A tail assembly chaperone from Gammaproteobacteria is the target here; proteins of this family help build the tails of bacteriophages. Its sequence, which may be one domain of the protein, is: MAKTPKSKETQKASTTQEDSNTPEVPKPTKVSLLDVKAGSLVSEIRDDTVSFYHNGEEFEVDIRIKQLPFEVTDDLHKRMNNKEDVTFEWISKALVDDKGDRLFTEQQVRDTFVQAMGSAIFDKVWGLDNIKKAVEKEAAKKKKVS

The binder is a 66-residue minibinder, and the first baseline is this starting design: SEDDRAFRRLFDAFLFRAREYFEDNRGSSNFEERKQRMLDLIQLFIDVWPAHRDELEEARRYVEGQ

Predicted starting complex, target first:
């Protein structure tokens, strides 16, 4: 069945204000050690969207990723370096619902994720995109110095 | 220099992740997409640190050969 996109009448207040006068180089966010002691960084949750193909069809899913504490991520990294498969565990600890609670157990990830979905989500959880963002931050620094 | 230290840290992290990915994920249905994302990231490294281009081109060849 063909789904016709709804051509909903939208009186959109345009945001075409691509004003190049304000892409300031992002400055570091200052955080106090008192806020760190209260857990402000490890409670951080980020939203993301992953796409994957399954049986020739493209799917898209919105996810929420909780920043795990250093002890947890350090343990997962060490085990991965020792050739353990930590993918399912890492995903299960990092994906959260709208309230910030764990959404999946490790067994549920094993049982319900097709490989393409699991791989796409792990890229976001594992941190390849964090490397890309850090490189972009360095690019912005250099552009300002020009 | 601080700039060279930033490059070294980020690129070493990238290589570590890339090697782990290729060891564990060759059968993945999104393998070619992830491979292309790594190639795009290498190009971004080259754009940001052209002085390290020779090393980054070696990394590109490594990823392309996977």

Two binder helices, joined by a loop, lie against a largely helical face of the target. The core of the contact is greasy. On helix 1, L10 rests on the target's A134 and V135, while A13 and F14 reach I131. On helix 2, L41, L44, F45 and V48 cover I131, V135 and their neighbors, and W49 follows just beyond the helix. Charge surrounds this core: D3 forms a salt bridge with K142 but sits near the like-charged E138, R34 pairs with D123, and R37 pairs with D123 and D129. R17 and Y21 both lie against W126. Each edit below is tried on the best design so far. All structures and binding effects here are computed, not measured, and may be wrong.

The first mutant combines D to Y at position 3, L to D at position 10 and Y to D at position 21, all on helix 1. It is predicted to bind far more weakly, so the baseline stays. The model no longer places the binder confidently, leaving no new contacts to read. L10 had covered A134 and V135, and a charged D is probably a poor fit for that greasy patch, though the three replacements can't be separated.

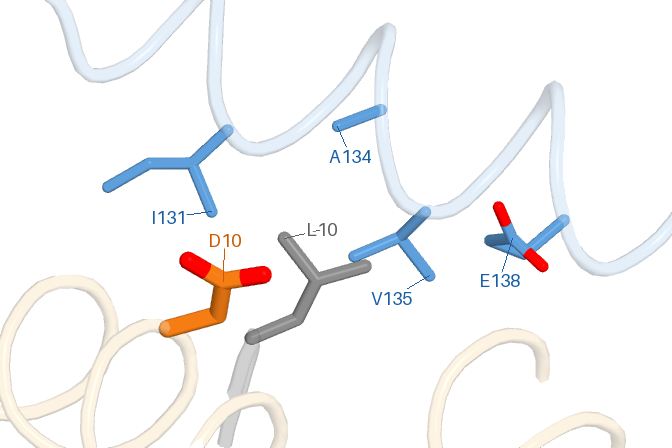
L10D near the target's I131, A134, V135 and E138, with the old side chain in gray, the new one in orange and target residues in blue. The close-ups each come from a single predicted structure, whose polar contacts are dashed; the discussion ignores those that don't recur across predictions.

The next mutant carries F to H at position 16 and E to N at position 20 on helix 1, plus S to A at position 28 in the loop. Predicted binding is about the same, and the baseline is kept. None of the three original residues holds a steady contact with the target. H16 now reaches M80, while N20 and A28 still touch nothing consistently, so there is little here to shift the balance.

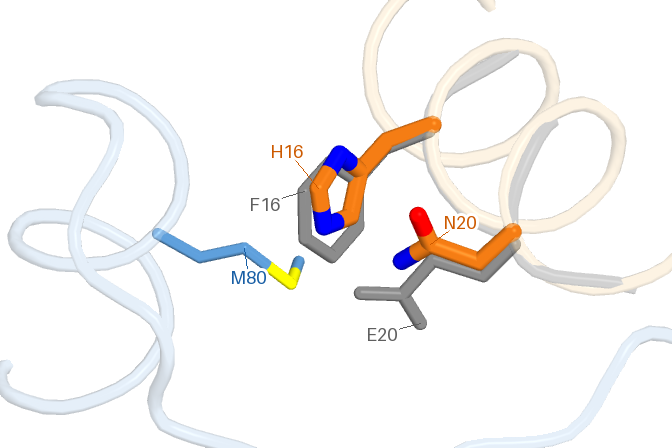
F16H and E20N near the target's M80, with the old binder laid onto the new pose.

Now D to E at position 3 on helix 1 is paired with F to D at position 45 on helix 2. This mutant is predicted to bind far more weakly, and the baseline stands. Again the predicted placement is lost. D to E keeps the negative charge, whereas F45 gives up an aromatic ring that lay on I131 and V135. Putting a charge against those greasy residues is the likelier problem, but the pair was tested together.

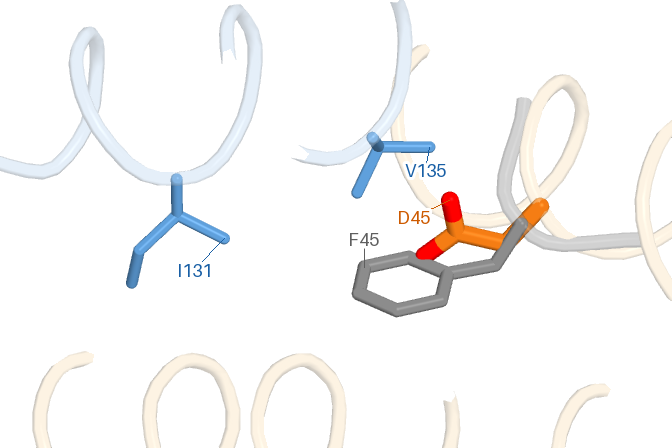
F45D near the target's I131 and V135, with the mutant laid onto the earlier design's pose.

Four helix 1 replacements come next: A to F at position 6, L to I at position 10, R to L at position 17 and E to D at position 20. The mutant is predicted to bind about as well as the baseline, which is not replaced. The pose shifts. F6 gains a firm contact with E138, but I10 only grazes I131, A134 and V135. L17 loses its side chain's hydrogen bond to the backbone of W126 and spreads over W126, G127 and L128 instead. D20 touches nothing steadily. Gains and losses may simply offset each other.

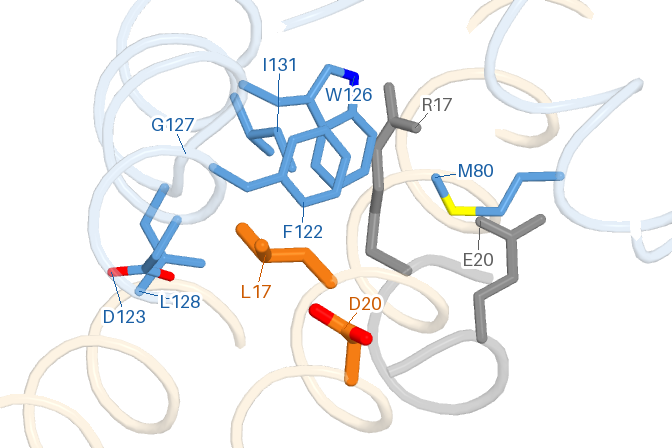
R17L and E20D near the target's F122, W126, G127 and L128.

Next are L to E at position 10, Y to F at position 21 and F to Y at position 45. Predicted binding is far weaker, and the baseline remains. The complex has no trustworthy placement. L10 and F45 both belong to the greasy core, so the charge of E10 and the added hydroxyl of Y45 are both plausible causes; the result can't say which matters more.

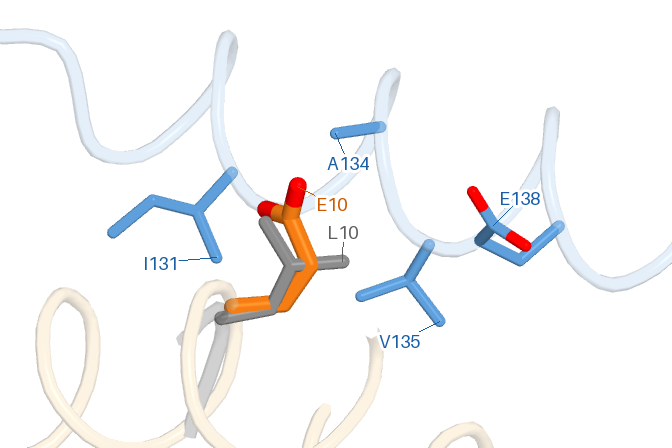
L10E near the target's I131, A134, V135 and E138, with the mutant laid onto the earlier design's pose.

Another mutant has N to H at position 30, R to M at position 34 and D to E at position 47, all on helix 2, with W to F at position 49 just after it. It is predicted to bind about equally well, so the baseline doesn't change. In a shifted pose, H30 rests on S119, which N30 only brushed. M34 gives up the salt bridge with D123 but lies against W126. F49 keeps E138 and loses V135, and position 47 stays out of contact. Greasy contact may be making up for the lost charge pair.

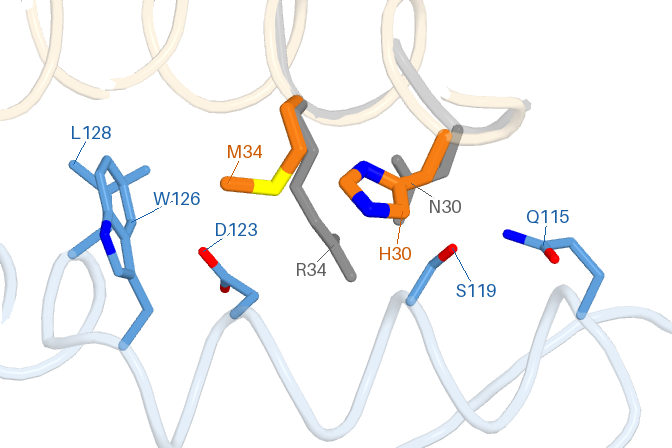
R34M and N30H near the target's S119, D123, W126 and L128, with the old binder laid onto the new pose.

The core is edited at three places at once: L to W at position 10, L to I at position 44 and F to Y at position 45. This mutant is predicted to bind far more weakly, and the baseline holds. No reliable pose remains. All three original side chains touch V135, so the large W10 may be too bulky for its site, but either of the others could contribute.

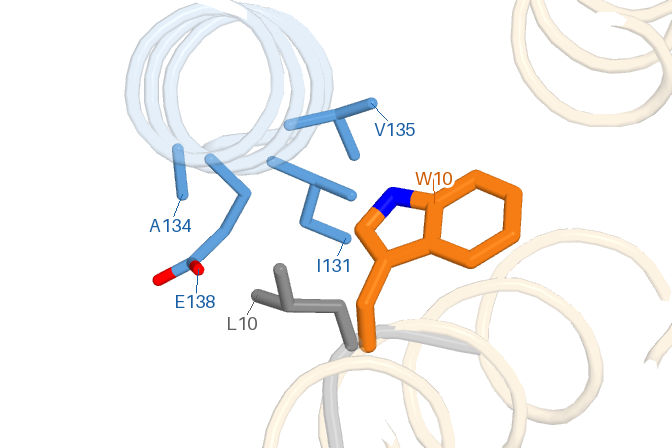
L10W near the target's I131, A134, V135 and E138, with the mutant laid onto the earlier design's pose.

Helix 1 then takes R to K at position 17, E to D at position 20 and D to T at position 24, and the loop takes G to K at position 27. The mutant is predicted to bind more tightly and becomes the new baseline. The pose shifts, and contacts appear where there were none: D20 hydrogen-bonds to S119, T24 does the same and also rests on Q115, and K27 lies along Y53. K17 keeps W126 and adds G127, without the old hydrogen bond. These new contacts probably help, though the four replacements share the credit.

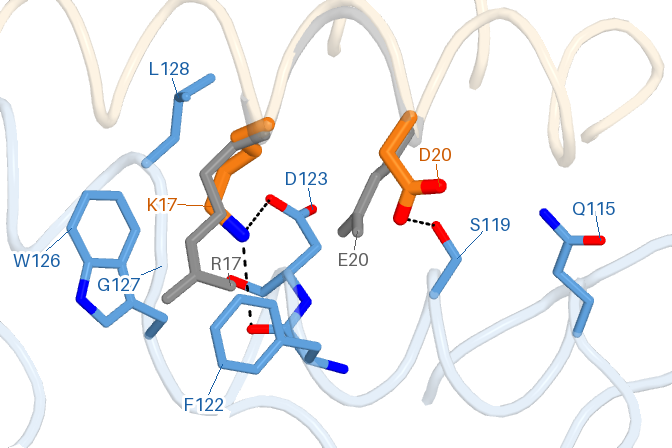
R17K and E20D near the target's S119, F122, W126 and G127, with the old binder laid onto the new pose.

On this baseline, N to F at position 30 on helix 2 is joined by W to Q at position 49. Predicted binding is weaker, and the baseline stays. The model can't settle on a placement. N30 only skims S51, whereas W49 lies on V135 and E138. Losing that large aromatic surface to a polar Q is a reasonable suspect, but F30 isn't cleared.

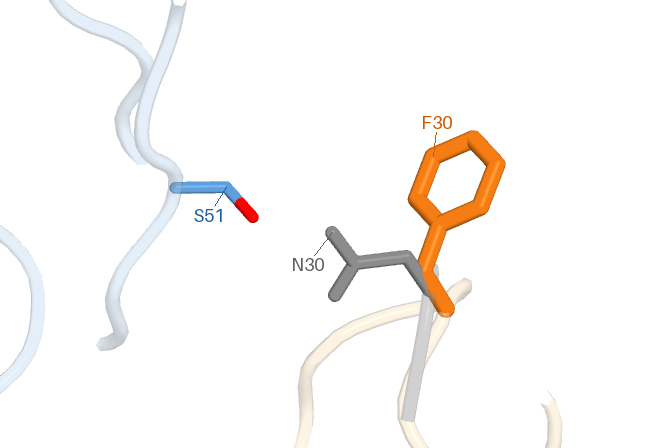
N30F near the target's S51, with the mutant laid onto the earlier design's pose.

The following mutant changes N to V at position 25 and S to Y at position 28 in the loop, and F to W at position 45 on helix 2. It is predicted to bind far more weakly; the baseline is unchanged. The pose is again uncertain. N25 and S28 make only light contacts, with F52, A116, S119 and A120 for the first and Y53 and E58 for the second. F45 sits in the core, where the larger W may not fit, yet the bulkier loop residues could also be at fault.

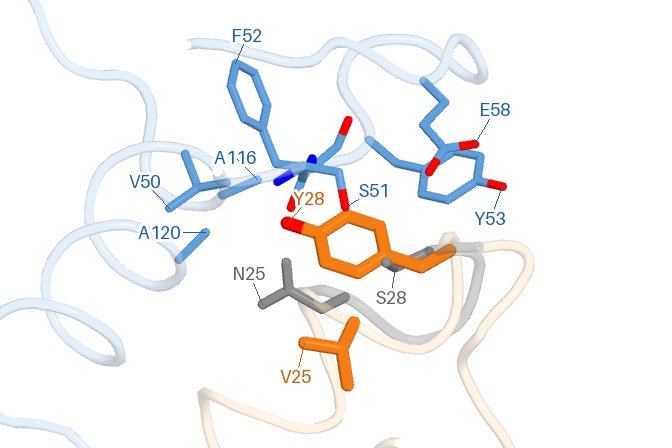
S28Y and N25V near the target's F52, Y53, E58 and A116, with the mutant laid onto the earlier design's pose.

Two helix 1 positions change: A to I at position 13 and D to A at position 20. Predicted binding is much the same, and the baseline is retained. I13 keeps W126 and adds N81, while A20, with no polar group, loses the hydrogen bond to S119. The pose moves, and R34 picks up L128. The added greasy contact may offset the missing hydrogen bond.

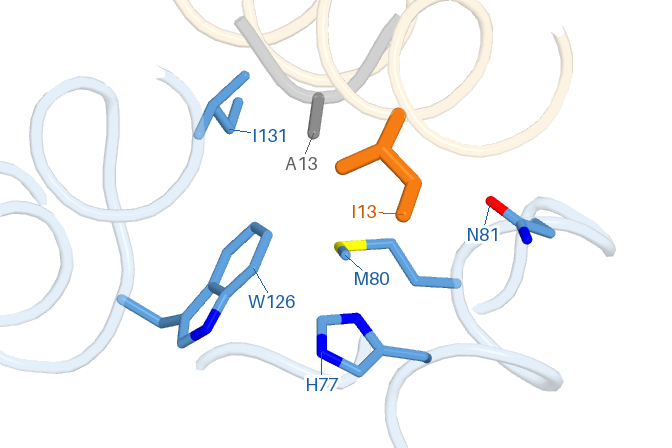
A13I near the target's N81, W126 and I131.

The next set is D to E at position 20, Y to W at position 21, K to G at position 27 and W to F at position 49. This mutant is predicted to bind about as tightly as the baseline, which carries on. With the pose shifted, E20 swaps S119 for hydrogen bonds to H77 and W126, and W21 lies on W126. G27, lacking a side chain, drops Y53, and F49 keeps only E138. R34 and A13 also find new partners. Contacts are exchanged rather than clearly gained.

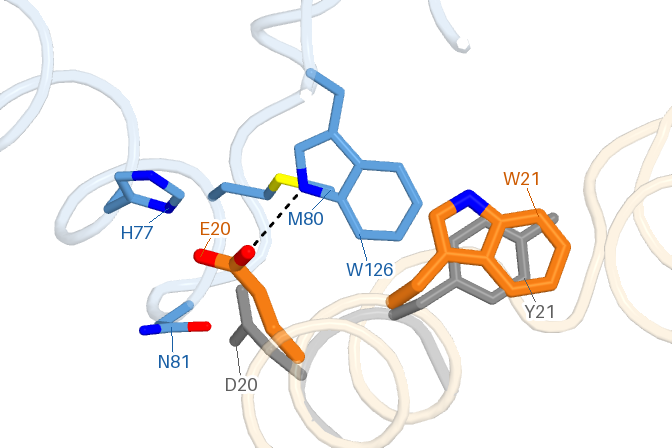
D20E and Y21W near the target's H77, M80, N81 and W126, with the old binder laid onto the new pose.

Helix 2 now receives L to Q at position 41 and V to A at position 48. The mutant is predicted to bind more weakly, so the baseline is kept. Q41 holds K132 but loses L128 and I131. A48 retains A139 and its backbone hydrogen bond to K142, but no longer covers V135. L44 and A6 also lose contacts. Less greasy surface is the simplest explanation, with the two replacements sharing it.

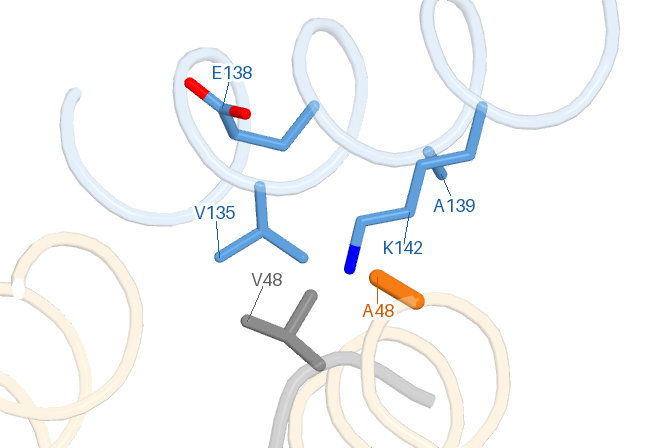
V48A near the target's V135, A139 and K142.

Back on helix 1, L to V at position 10 comes with Y to E at position 21 and E to K at position 23. Predicted binding is about the same, and the baseline stands. The smaller V10 keeps A134 but drops V135. E21 comes close to the like-charged D123, K23 makes no contact, and F16 gains M80. Evidently, this combination tolerates a modest trim at position 10.

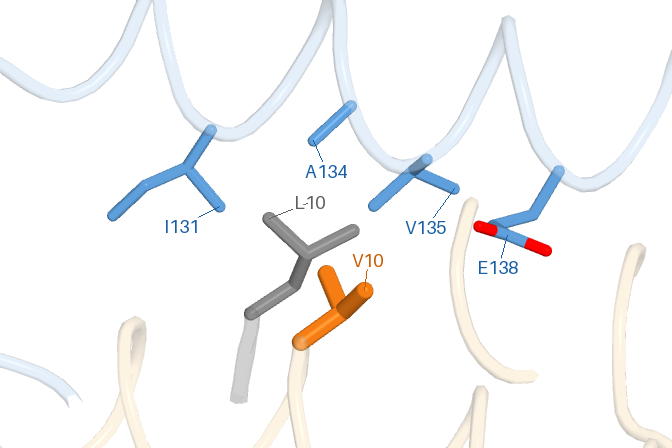
L10V near the target's I131, A134 and V135.

Four positions change together: A to L at 13 and K to V at 17 on helix 1, L to E at 41 and V to I at 48 on helix 2. This mutant is predicted to bind more weakly, and the baseline remains. L13 and V17 both leave W126, for M80 and I131 respectively. E41 keeps L128 but loses I131 and K132, while I48 loses only its side-chain contact with K142. A charge at position 41 probably suits the greasy I131 poorly, but it isn't tested alone.

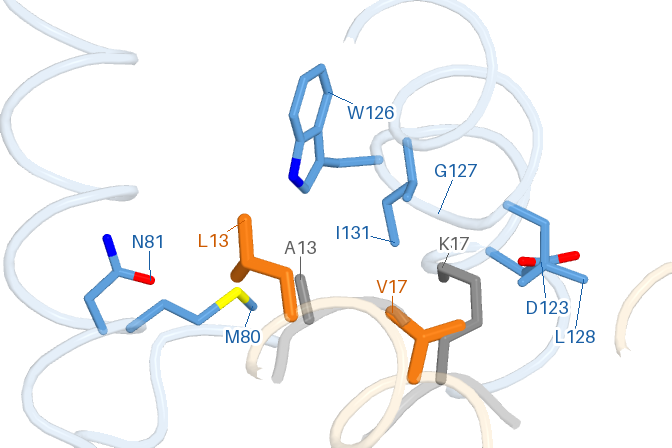
K17V and A13L near the target's M80, W126, G127 and I131.

Next come D to E at position 3, R to K at position 9, Y to W at position 21 and K to R at position 27. The mutant is predicted to bind about equally well, and the baseline isn't replaced. E3 keeps the salt bridge with K142 and is no longer close to E138. K9 trades N81 for H77, W21 touches nothing steadily, and R27 loses Y53. Charge is preserved at three of the four sites, which may be why so little changes.

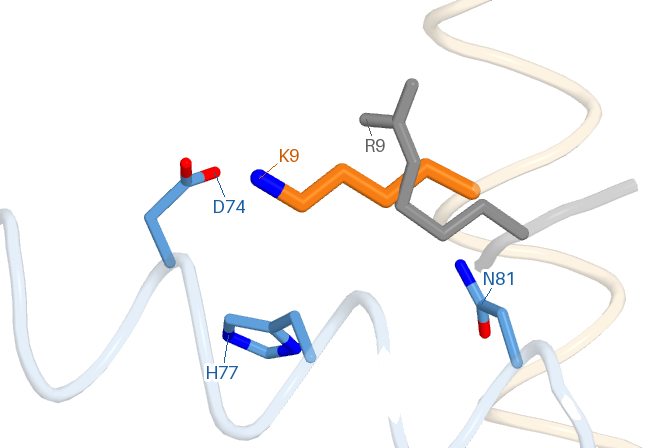
R9K near the target's D74, H77 and N81.

The following mutant has R to E at position 9 on helix 1, with N to Q at position 30 and R to M at position 34 on helix 2. It is predicted to bind more tightly and becomes the baseline. E9 stays on N81, and the longer Q30 makes firm contact with S51 where N30 only brushed it. M34 loses the salt bridge but lies against D123 and L128. Better contact by Q30 and M34 may help, though no single replacement can claim the gain.

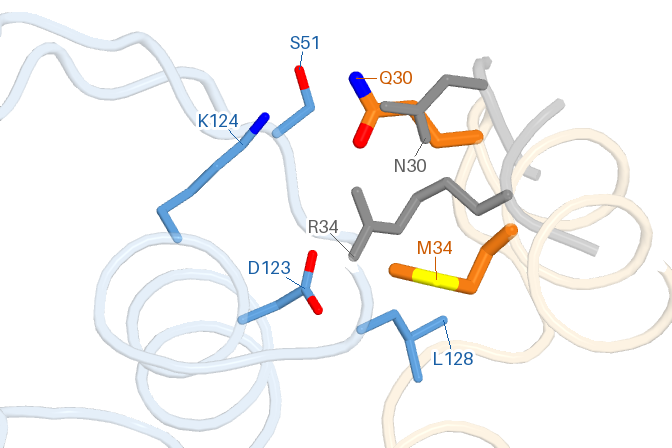
R34M and N30Q near the target's S51, D123 and L128.

Y to F at position 21 on helix 1 is then combined with F to V at position 31 on helix 2. Predicted binding is tighter again, and this mutant is the new baseline. The contacts explain little: F21 merely grazes S119, and V31, like F31 before it, doesn't reach the target. Elsewhere, N25 gains a hydrogen bond from its side chain to the backbone of Y53, but neither replacement can be credited.

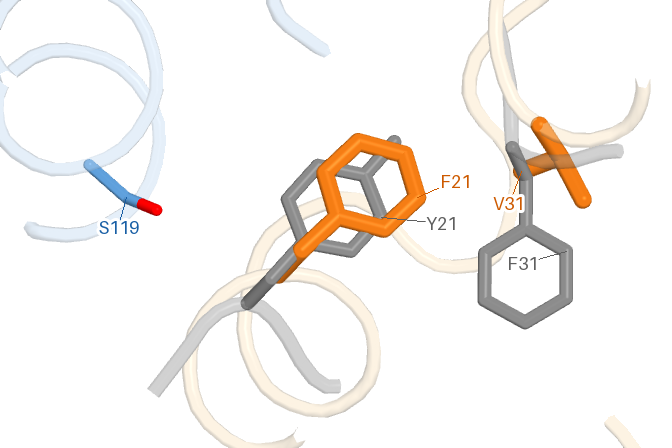
Y21F and F31V near the target's S119.

The last mutant takes D to Y at position 20, R to A at position 37 and V to F at position 48. It is predicted to bind far more weakly, so the baseline is final. Y20 rests on T87 and S119 but loses the hydrogen bond. A37 forfeits the salt bridges with D123 and D129, and F48 drops K142 while keeping its backbone hydrogen bond there. The salt bridge between D12 and K83 also disappears. Losing R37's positive charge is a likely contributor, not a proven sole cause.

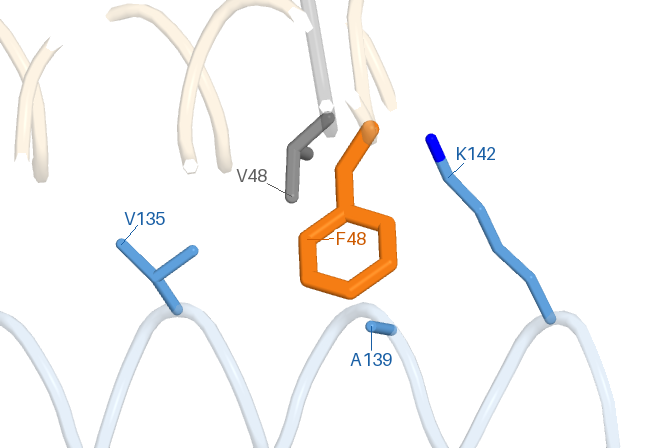
V48F near the target's V135, A139 and K142.

The best design overall is the mutant carrying Y21F and F31V, predicted to bind far more tightly than the start: SEDDRAFRELFDAFLFKARDFFETNRKSSQVEEMKQRMLDLIQLFIDVWPAHRDELEEARRYVEGQ

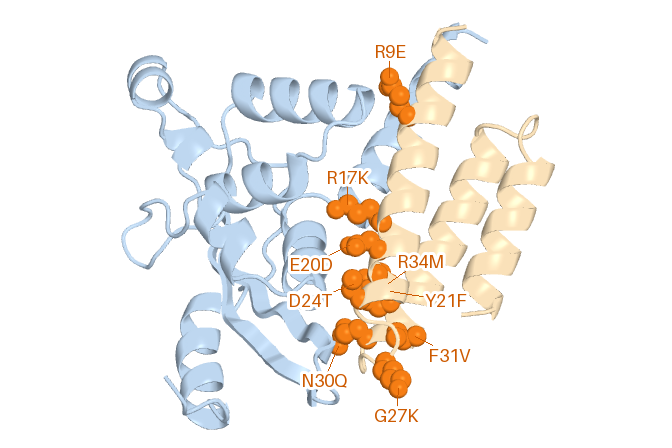
The whole final complex, with the target in pale blue, the binder in pale orange and the side chains that differ from the start as orange spheres.

What does this target want from a binder? The predictions favor a greasy core on I131, A134 and V135, bordered by well-matched polar contacts. At position 10, L serves well, and I or V is tolerated in the combinations tried; D, E and W all appear in mutants predicted to be far weaker. Position 45 favors F: D, Y and W each accompany a large predicted loss, though never alone. Position 41 favors L over Q or E, and position 48 favors V over A, I or F, with the same caution about shared edits. At position 49, W or F seems acceptable, while Q is doubtful.

Around the core, charge should match the target. An acid at position 3 can pair with K142, and R37 can pair with D123 and D129; removing R37 is a risk. Position 34 is more flexible, since M can replace R's charge pairing with greasy contact. D20 and T24 can hydrogen-bond to S119, but position 20 also tolerates A or E in some combinations, so that bond is useful rather than essential. In the loop, K27 can lie on Y53, though G and R are tolerated there, and N25 and S28 offer polar contacts to F52, Y53, A116 and E58 that larger or greasier residues may disturb.

The main things to avoid, then, are charge or excess bulk in the greasy core and the loss of R37. Since most replacements were tested in groups, each preference is best treated as a hypothesis to test one residue at a time.